The target is an IraD/Gp25-like domain-containing protein from Persephonella hydrogeniphila, and the sequence used here may be just one domain of it.

Target sequence: MMLKTEFQNLLEDINQSIDVILFTRKGEKIFEPEFGCGIWELLDRGIEQVPVLIASVYDALNKWEKRIRVDKVKINSFEPNTGQVSIEIYYTMRNNNERGIYRGNLS

The binder is an antibody Fv with a heavy chain (HC) and a light chain (LC).

Starting design: VH: EVQLVQSGAEVKKPGDSLKISCKGSGYTFTDHGIGWVRQKPGKGLEWMGIIDPDDLEIRYSPSSLGQVSISVDKSISTAYLQWSSLKASDTAMYYCARALGRVDVAIGYGQFEYWGQGTLVTVSS VL: QSVLTQPPSVSAAPGQKVTISCSGSNSNIGRYEVSWYQQLPETAPKLLIYEDSRRPSGIPDRFSGSKSGTSATLGITGLQTGDEADYYCGTGDYSLAAEVFGTGTKVTVL

Co-folded model of the target and the binder:
Amino acid sequence: MMLKTEFQNLLEDINQSIDVILFTRKGEKIFEPEFGCGIWELLDRGIEQVPVLIASVYDALNKWEKRIRVDKVKINSFEPNTGQVSIEIYYTMRNNNERGIYRGNLS
Amino acid sequence: EVQLVQSGAEVKKPGDSLKISCKGSGYTFTDHGIGWVRQKPGKGLEWMGIIDPDDLEIRYSPSSLGQVSISVDKSISTAYLQWSSLKASDTAMYYCARALGRVDVAIGYGQFEYWGQGTLVTVSS
Amino acid sequence: QSVLTQPPSVSAAPGQKVTISCSGSNSNIGRYEVSWYQQLPETAPKLLIYEDSRRPSGIPDRFSGSKSGTSATLGITGLQTGDEADYYCGTGDYSLAAEVFGTGTKVTVL
Repeated sequence: MMLKTEFQNLLEDINQSIDVILFTRKGEKIFEPEFGCGIWELLDRGIEQVPVLIASVYDALNKWEKRIRVDKVKINSFEPNTGQVSIEIYYTMRNNNERGIYRGNLS
Repeated sequence: EVQLVQSGAEVKKPGDSLKISCKGSGYTFTDHGIGWVRQKPGKGLEWMGIIDPDDLEIRYSPSSLGQVSISVDKSISTAYLQWSSLKASDTAMYYCARALGRVDVAIGYGQFEYWGQGTLVTVSS
Repeated sequence: QSVLTQPPSVSAAPGQKVTISCSGSNSNIGRYEVSWYQQLPETAPKLLIYEDSRRPSGIPDRFSGSKSGTSATLGITGLQTGDEADYYCGTGDYSLAAEVFGTGTKVTVL
């Protein structure tokens, strides 16, 4: 049985990992150019279709955060003029089926 | 114990309306997507669509879009599949199924952990 | 018509192994996790395998799932008469933005 404190630390570690993956542009890490999220290239090209943005997030998390199954990506707000995106990611930890939520703002 | 209990079998005529139900129990209803799957006599499984009960977003298969309606009533943990005008080709067994977790209708995808017992709908003149 | 193709039937004697293939593409099996369902005669489907290879509680380890590229495989070892059923693979399809099921495989125990 996992202690409450250990569970919260694991959730925070996963959420920090998600944050790093989403905030890293592919090619930004010179020795690991595939690492990161493709959403930045889409935003650079002015792509605003929410399903396309969601798919890029799924692709990044499925590749780089293997501890979770991504269940749902919600775009809570999207400001096309500034490129700001408010996002929630609902996930399930594969090892214990416990749920987590990441909340962040991409800009 | 997770259960999905569906409404009883229906015998209908072409042109009739119909609403069948799927009541979930033993879990938090809004935490899991609900899909509808049909099986025509002697045929395989056909995905019809899926709903996220929390935000009420729905994805239909191309063959179901405009032909049926999927909905939920959160207050009684119940999902519905509804026709305004049945056709003889709607004769099938209809299953509801619960996904492993929340579902994203932009992806239209769930792995179905629990299934209802099925509702047989027979449409004949 | 399904984009996931399975053999129509397979058969073997009790105690033997059968495998069931599910052939797809980069838009489905190559992108999304595969699940497998067992449908016994006159019953609802039951989940056998999820996340490509995991078993739900209560499913014996003689059922196994694997995926390579755009193809998935269900294995059944120690075949029993109670395994006589239809088996379906399922996964998402990116091009359809929908879930798809395979064409189904009837397992016969000789």

The site spans a helical face from P51 to N62, a strand running through R69, K72 and K74, and a nearby stretch including Y90, R94 and R99. Binder residues always carry HC or LC, and unprefixed residues belong to the target. Numbering is sequential along each chain.

All structures and binding effects here come from a computer model, and none are measured. Each step mutates the best design so far, called the reference, and is compared with it.

## Step 1: CDR-H3 and CDR-L1

For HC G101R + LC R31I, the predicted effect is negative. In the reference, HC G101 grazes R69, D71 and R99, while LC R31 forms a salt bridge with D59. The mutant has no reliable pose, but placing a bulky cation near two arginines and deleting a salt bridge could each be costly.

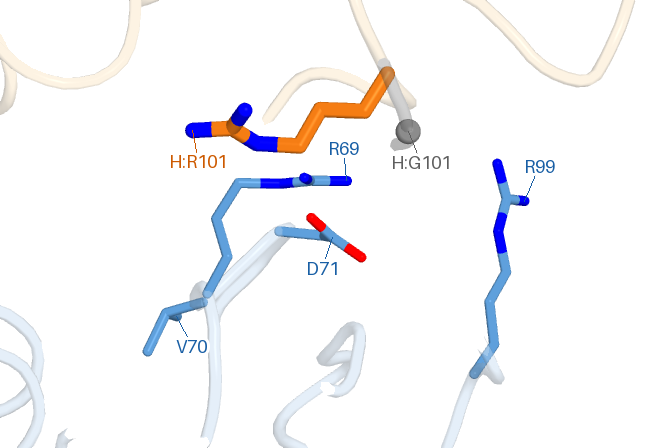
HC G101R near R69, D71 and R99, with the old side chain in gray, the new one in orange and target residues in blue. Only one of the repeated predictions is pictured each time, with dashes for its possible hydrogen bonds; only those that persist from model to model count as bonds in the text.

## Step 2: Along CDR-H3

HC D104S + HC Y109Q + HC Q111E is expected to hurt badly. Beforehand, HC D104 rests against K72 and hydrogen bonds to the V73 backbone, HC Y109 has no lasting contact, and HC Q111 brushes R69. The model cannot place the mutant confidently, so the cause stays open.

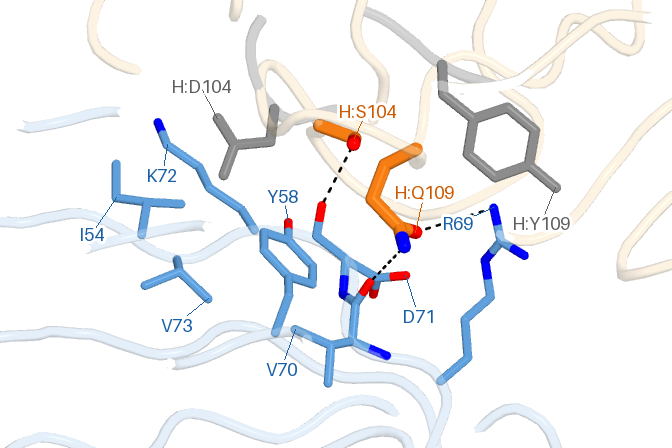
HC D104S and HC Y109Q with Y58, R69, K72 and V73.

## Step 3: The middle of CDR-H3

HC A106V has a negative predicted effect. The alanine sits against P51 and I54 on the helix. Valine keeps the nonpolar character but adds a branch, which may be too much for this space. That is only an inference, since the mutant's pose is uncertain.

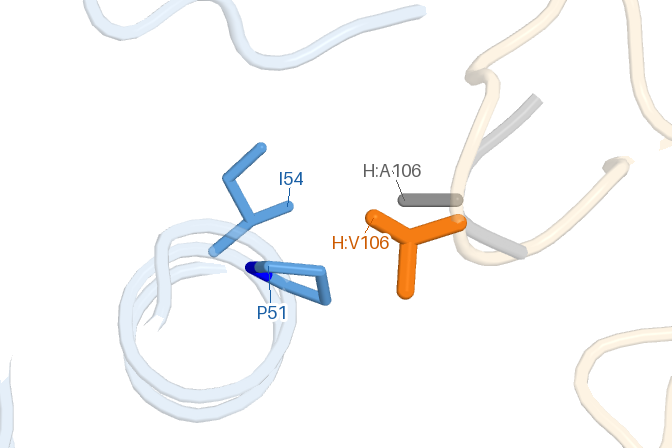
HC A106V beside P51 and I54.

## Step 4: A CDR-H3 glycine

HC G110A is expected to help, and it becomes the reference. Neither residue touches the target consistently, so contacts do not explain the gain. Alanine allows fewer backbone conformations than glycine and may steady the loop.

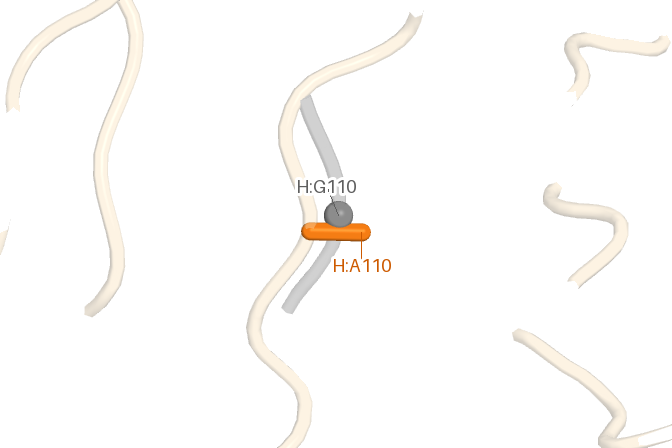
HC G110A, with no target residue close enough to be drawn.

## Step 5: Three loops

The predicted effect of HC Y109Q + LC E33D + LC E99P is positive, and all three carry forward. The shorter LC D33 keeps the salt bridge to R94, HC Q109 now skims R69, and LC P99, like the glutamate before it, makes no steady contact.

Elsewhere, HC I107 gains packing against I54 and A55, while LC Y94 leaves A55. LC R54 moves its hydrogen bond from the R94 backbone to N95. A closer fit of CDR-H3 on the helix may contribute, but no single mutation can take the credit.

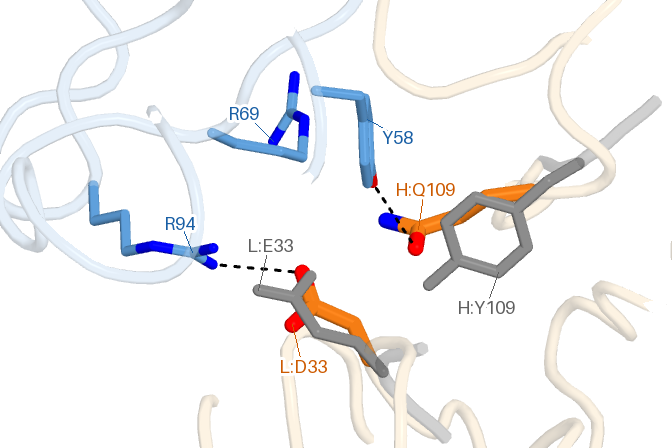
LC E33D and HC Y109Q with Y58, R69 and R94.

## Step 6: Across the heavy chain

With HC D31Q + HC D52E + HC I107P, the predicted effect is strongly negative. The original residues all engage the target: HC D31 lies against R99, HC D52 pairs with K72, and HC I107 covers I54, A55 and Y58. No dependable pose emerges for the mutant. Proline could bend the loop and shrink its nonpolar contact, though the other two mutations may matter as well.

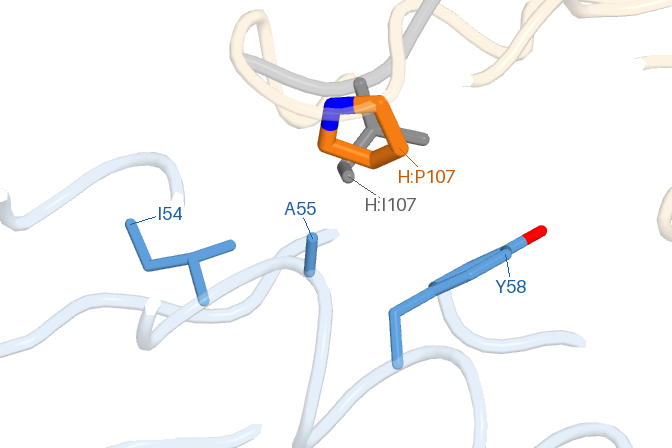
HC I107P beside I54, A55 and Y58.

## Step 7: CDR-H3 and CDR-L2

HC R102T + HC D104S + LC R54I is expected to hurt considerably. HC R102 lies against K72 and Y90, despite sharing a positive charge with nearby K72 and K74. Threonine removes that apparent repulsion but no longer reaches Y90. LC I54 gives up the arginine's contacts with R94 and N95, and HC E57 loses its salt bridge to K72.

These losses seem to outweigh new backbone hydrogen bonds from HC S104 to D71 and from LC R31 to N62.

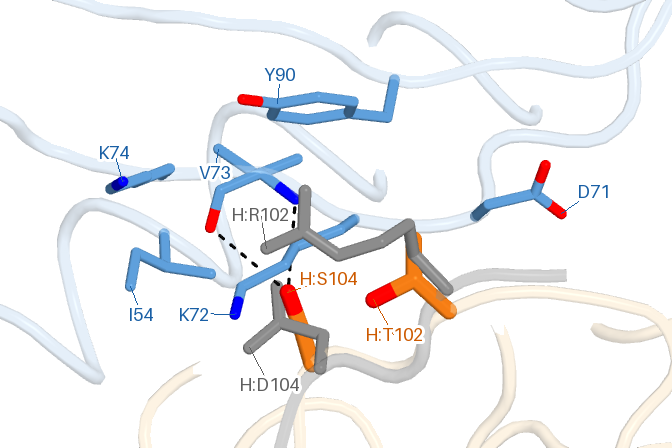
HC D104S and HC R102T with D71, K72, V73, K74 and Y90.

## Step 8: CDR-H2 and CDR-H3

A large negative effect is predicted for HC E57K + HC R102K + HC Q109Y. The charge reversal at HC 57 removes a salt bridge to K72. HC K102 keeps Y90 but leaves K72, and HC Y109 only grazes R69 and V70. HC V103 also loses its backbone hydrogen bond to K72, and HC A106 leaves I54. The weakened hold on K72 is a plausible cause.

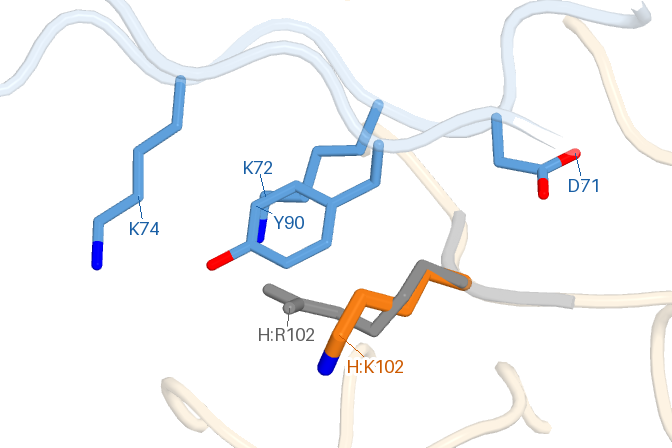
HC R102K near D71, K72, K74 and Y90.

## Step 9: A CDR-H2 aspartate

HC D52V on its own is expected to hurt a great deal. The aspartate both touches K72 and forms a salt bridge with it, whereas valine makes no stable contact. The HC V103 hydrogen bond to K72 and the HC A106 contact with P51 also disappear. This suggests that HC D52 helps hold the lysine where CDR-H3 can engage it.

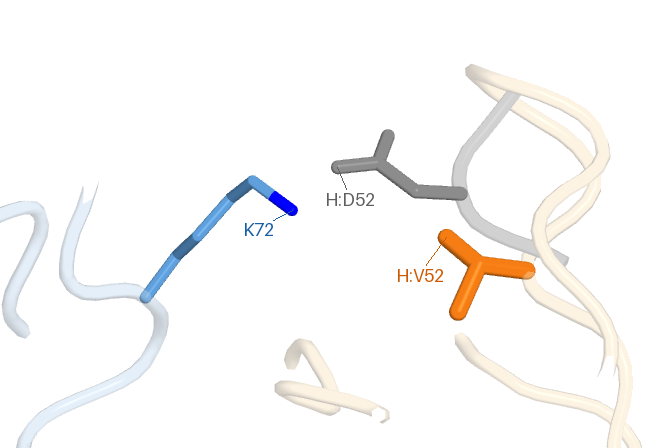
HC D52V beside K72.

## Step 10: CDR-H2 and CDR-L1

For HC D55N + LC Y32F, the predicted effect is sharply negative. Asparagine has nearly the shape of aspartate but no charge, and the salt bridge to K72 fades to a glancing contact. LC 32 has no steady contact with either ring. HC D104 picks up a salt bridge to K72 and a hydrogen bond to Y58, apparently without compensating. The lost charge is the likelier culprit, although the pair is not separated.

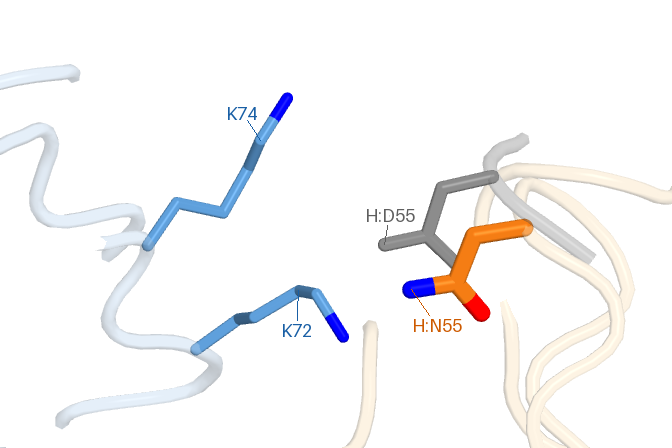
HC D55N near K72 and K74.

## Step 11: The base of CDR-H3

HC L100Y is expected to hurt substantially. Tyrosine keeps the leucine's packing against R69 and adds a hydrogen bond to N97, while LC R54 switches from N95 back to the R94 backbone. The contacts do not explain so large a penalty. Perhaps the bigger ring nudges the neighboring loops out of position.

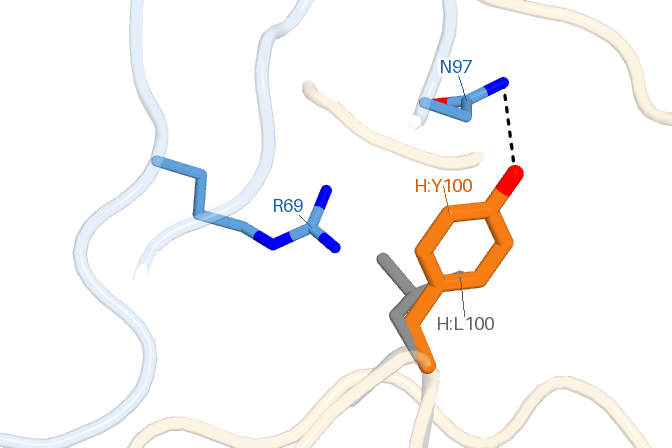
HC L100Y with R69 and N97.

## Step 12: Two CDR-H3 positions

HC D104S + HC Q109H has a positive predicted effect and becomes the reference. Serine gives up packing against K72, keeps the hydrogen bond to the V73 backbone, and adds a main-chain hydrogen bond with D71. HC H109 lightly touches Y58 instead of R69, and HC A106 loses I54.

Closer backbone pairing with the strand may help, but the two mutations share the result. HC D104S also appears in steps 2 and 7, so its value evidently depends on the mutations that accompany it.

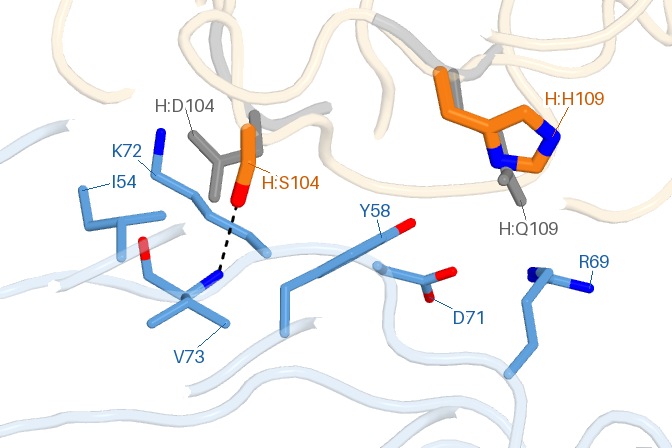
HC D104S and HC Q109H with Y58, R69, D71, K72 and V73.

## Step 13: CDR-H3 and CDR-L2

HC V103T + LC E51Q is expected to hurt. HC 103 keeps its hydrogen bond to K72, which uses the backbone. LC E51 bridges both R69 and R94, whereas neutral glutamine retains only packing and a hydrogen bond with R69. LC R54 also comes away from R94. The lost salt bridges are the most likely reason, though threonine may contribute.

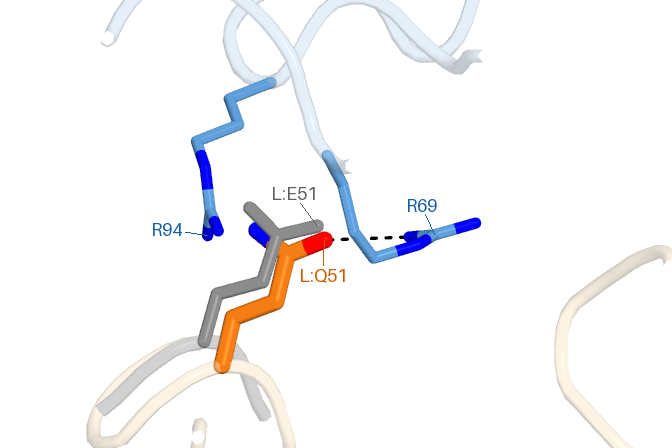
LC E51Q with R69 and R94.

## Step 14: Within CDR-H2

The predicted effect of HC D55W is negative. Tryptophan lies against K72 and K74 but cannot replace the aspartate's salt bridge, and moving the charge of HC R102 away from those lysines does not make up for it. Together with step 10, this suggests that the position needs an acid.

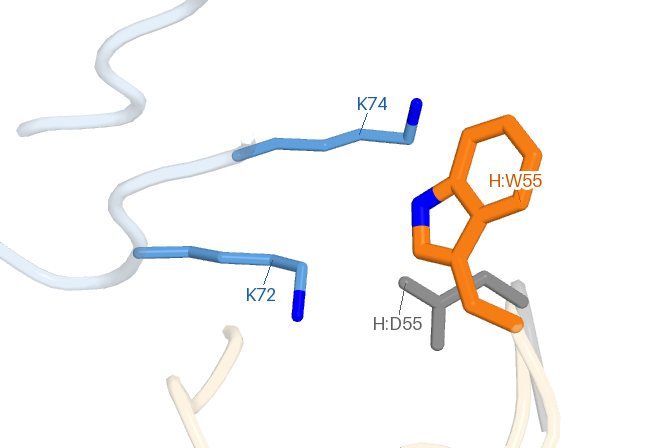
HC D55W beside K72 and K74.

## Step 15: CDR-H2 and CDR-H3

HC D55W + HC R102Y is expected to hurt severely. Tryptophan again trades the salt bridge for packing. HC Y102 contacts D71, K72 and Y90 without like-charge repulsion, yet HC S104 loses its main-chain bond to D71. Since the drop exceeds that of step 14, tyrosine appears to add a cost in this background, possibly by disturbing the strand pairing.

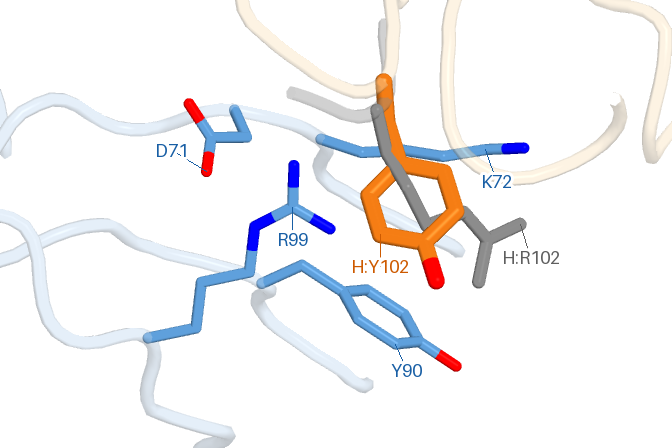
HC R102Y with D71, K72, Y90 and R99.

## What the target wants

The best design is the step 12 reference, with a confidently modelled interface and a large predicted gain over the start. It carries HC D104S + HC Y109H + HC G110A + LC E33D + LC E99P.

Final design: VH: EVQLVQSGAEVKKPGDSLKISCKGSGYTFTDHGIGWVRQKPGKGLEWMGIIDPDDLEIRYSPSSLGQVSISVDKSISTAYLQWSSLKASDTAMYYCARALGRVSVAIGHAQFEYWGQGTLVTVSS VL: QSVLTQPPSVSAAPGQKVTISCSGSNSNIGRYDVSWYQQLPETAPKLLIYEDSRRPSGIPDRFSGSKSGTSATLGITGLQTGDEADYYCGTGDYSLAAPVFGTGTKVTVL

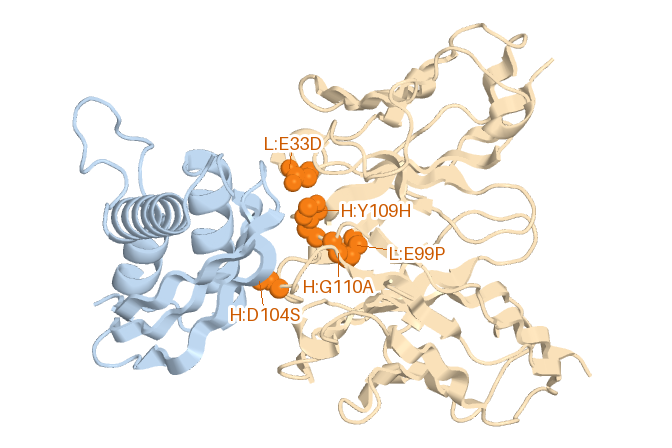
The final complex, with the target in pale blue, the binder in pale orange and side chains that differ from the start as orange spheres.

The predictions favor acids facing this site's many basic residues. HC D52, HC D55 and HC E57 surround K72, LC E51 bridges R69 and R94, LC D33 pairs with R94, and HC D31 meets R99 alongside HC H32. On the helix the charges reverse, with LC R31 pairing with D59.

They also favor a close-fitting CDR-H3: leucine at HC 100 against R69, backbone hydrogen bonds from HC V103 and HC S104 to the strand, a small HC A106 at P51, and a nonpolar HC I107 across I54, A55 and Y58. Alanine is preferred to glycine at HC 110, even without a target contact.

The changes to avoid are removing the CDR-H2 acids around K72 and adding bulk at HC 100 or HC 106. HC R102 also looks worth keeping despite its positive neighbors, since every design replacing it is predicted to bind much worse, though each carries other mutations too.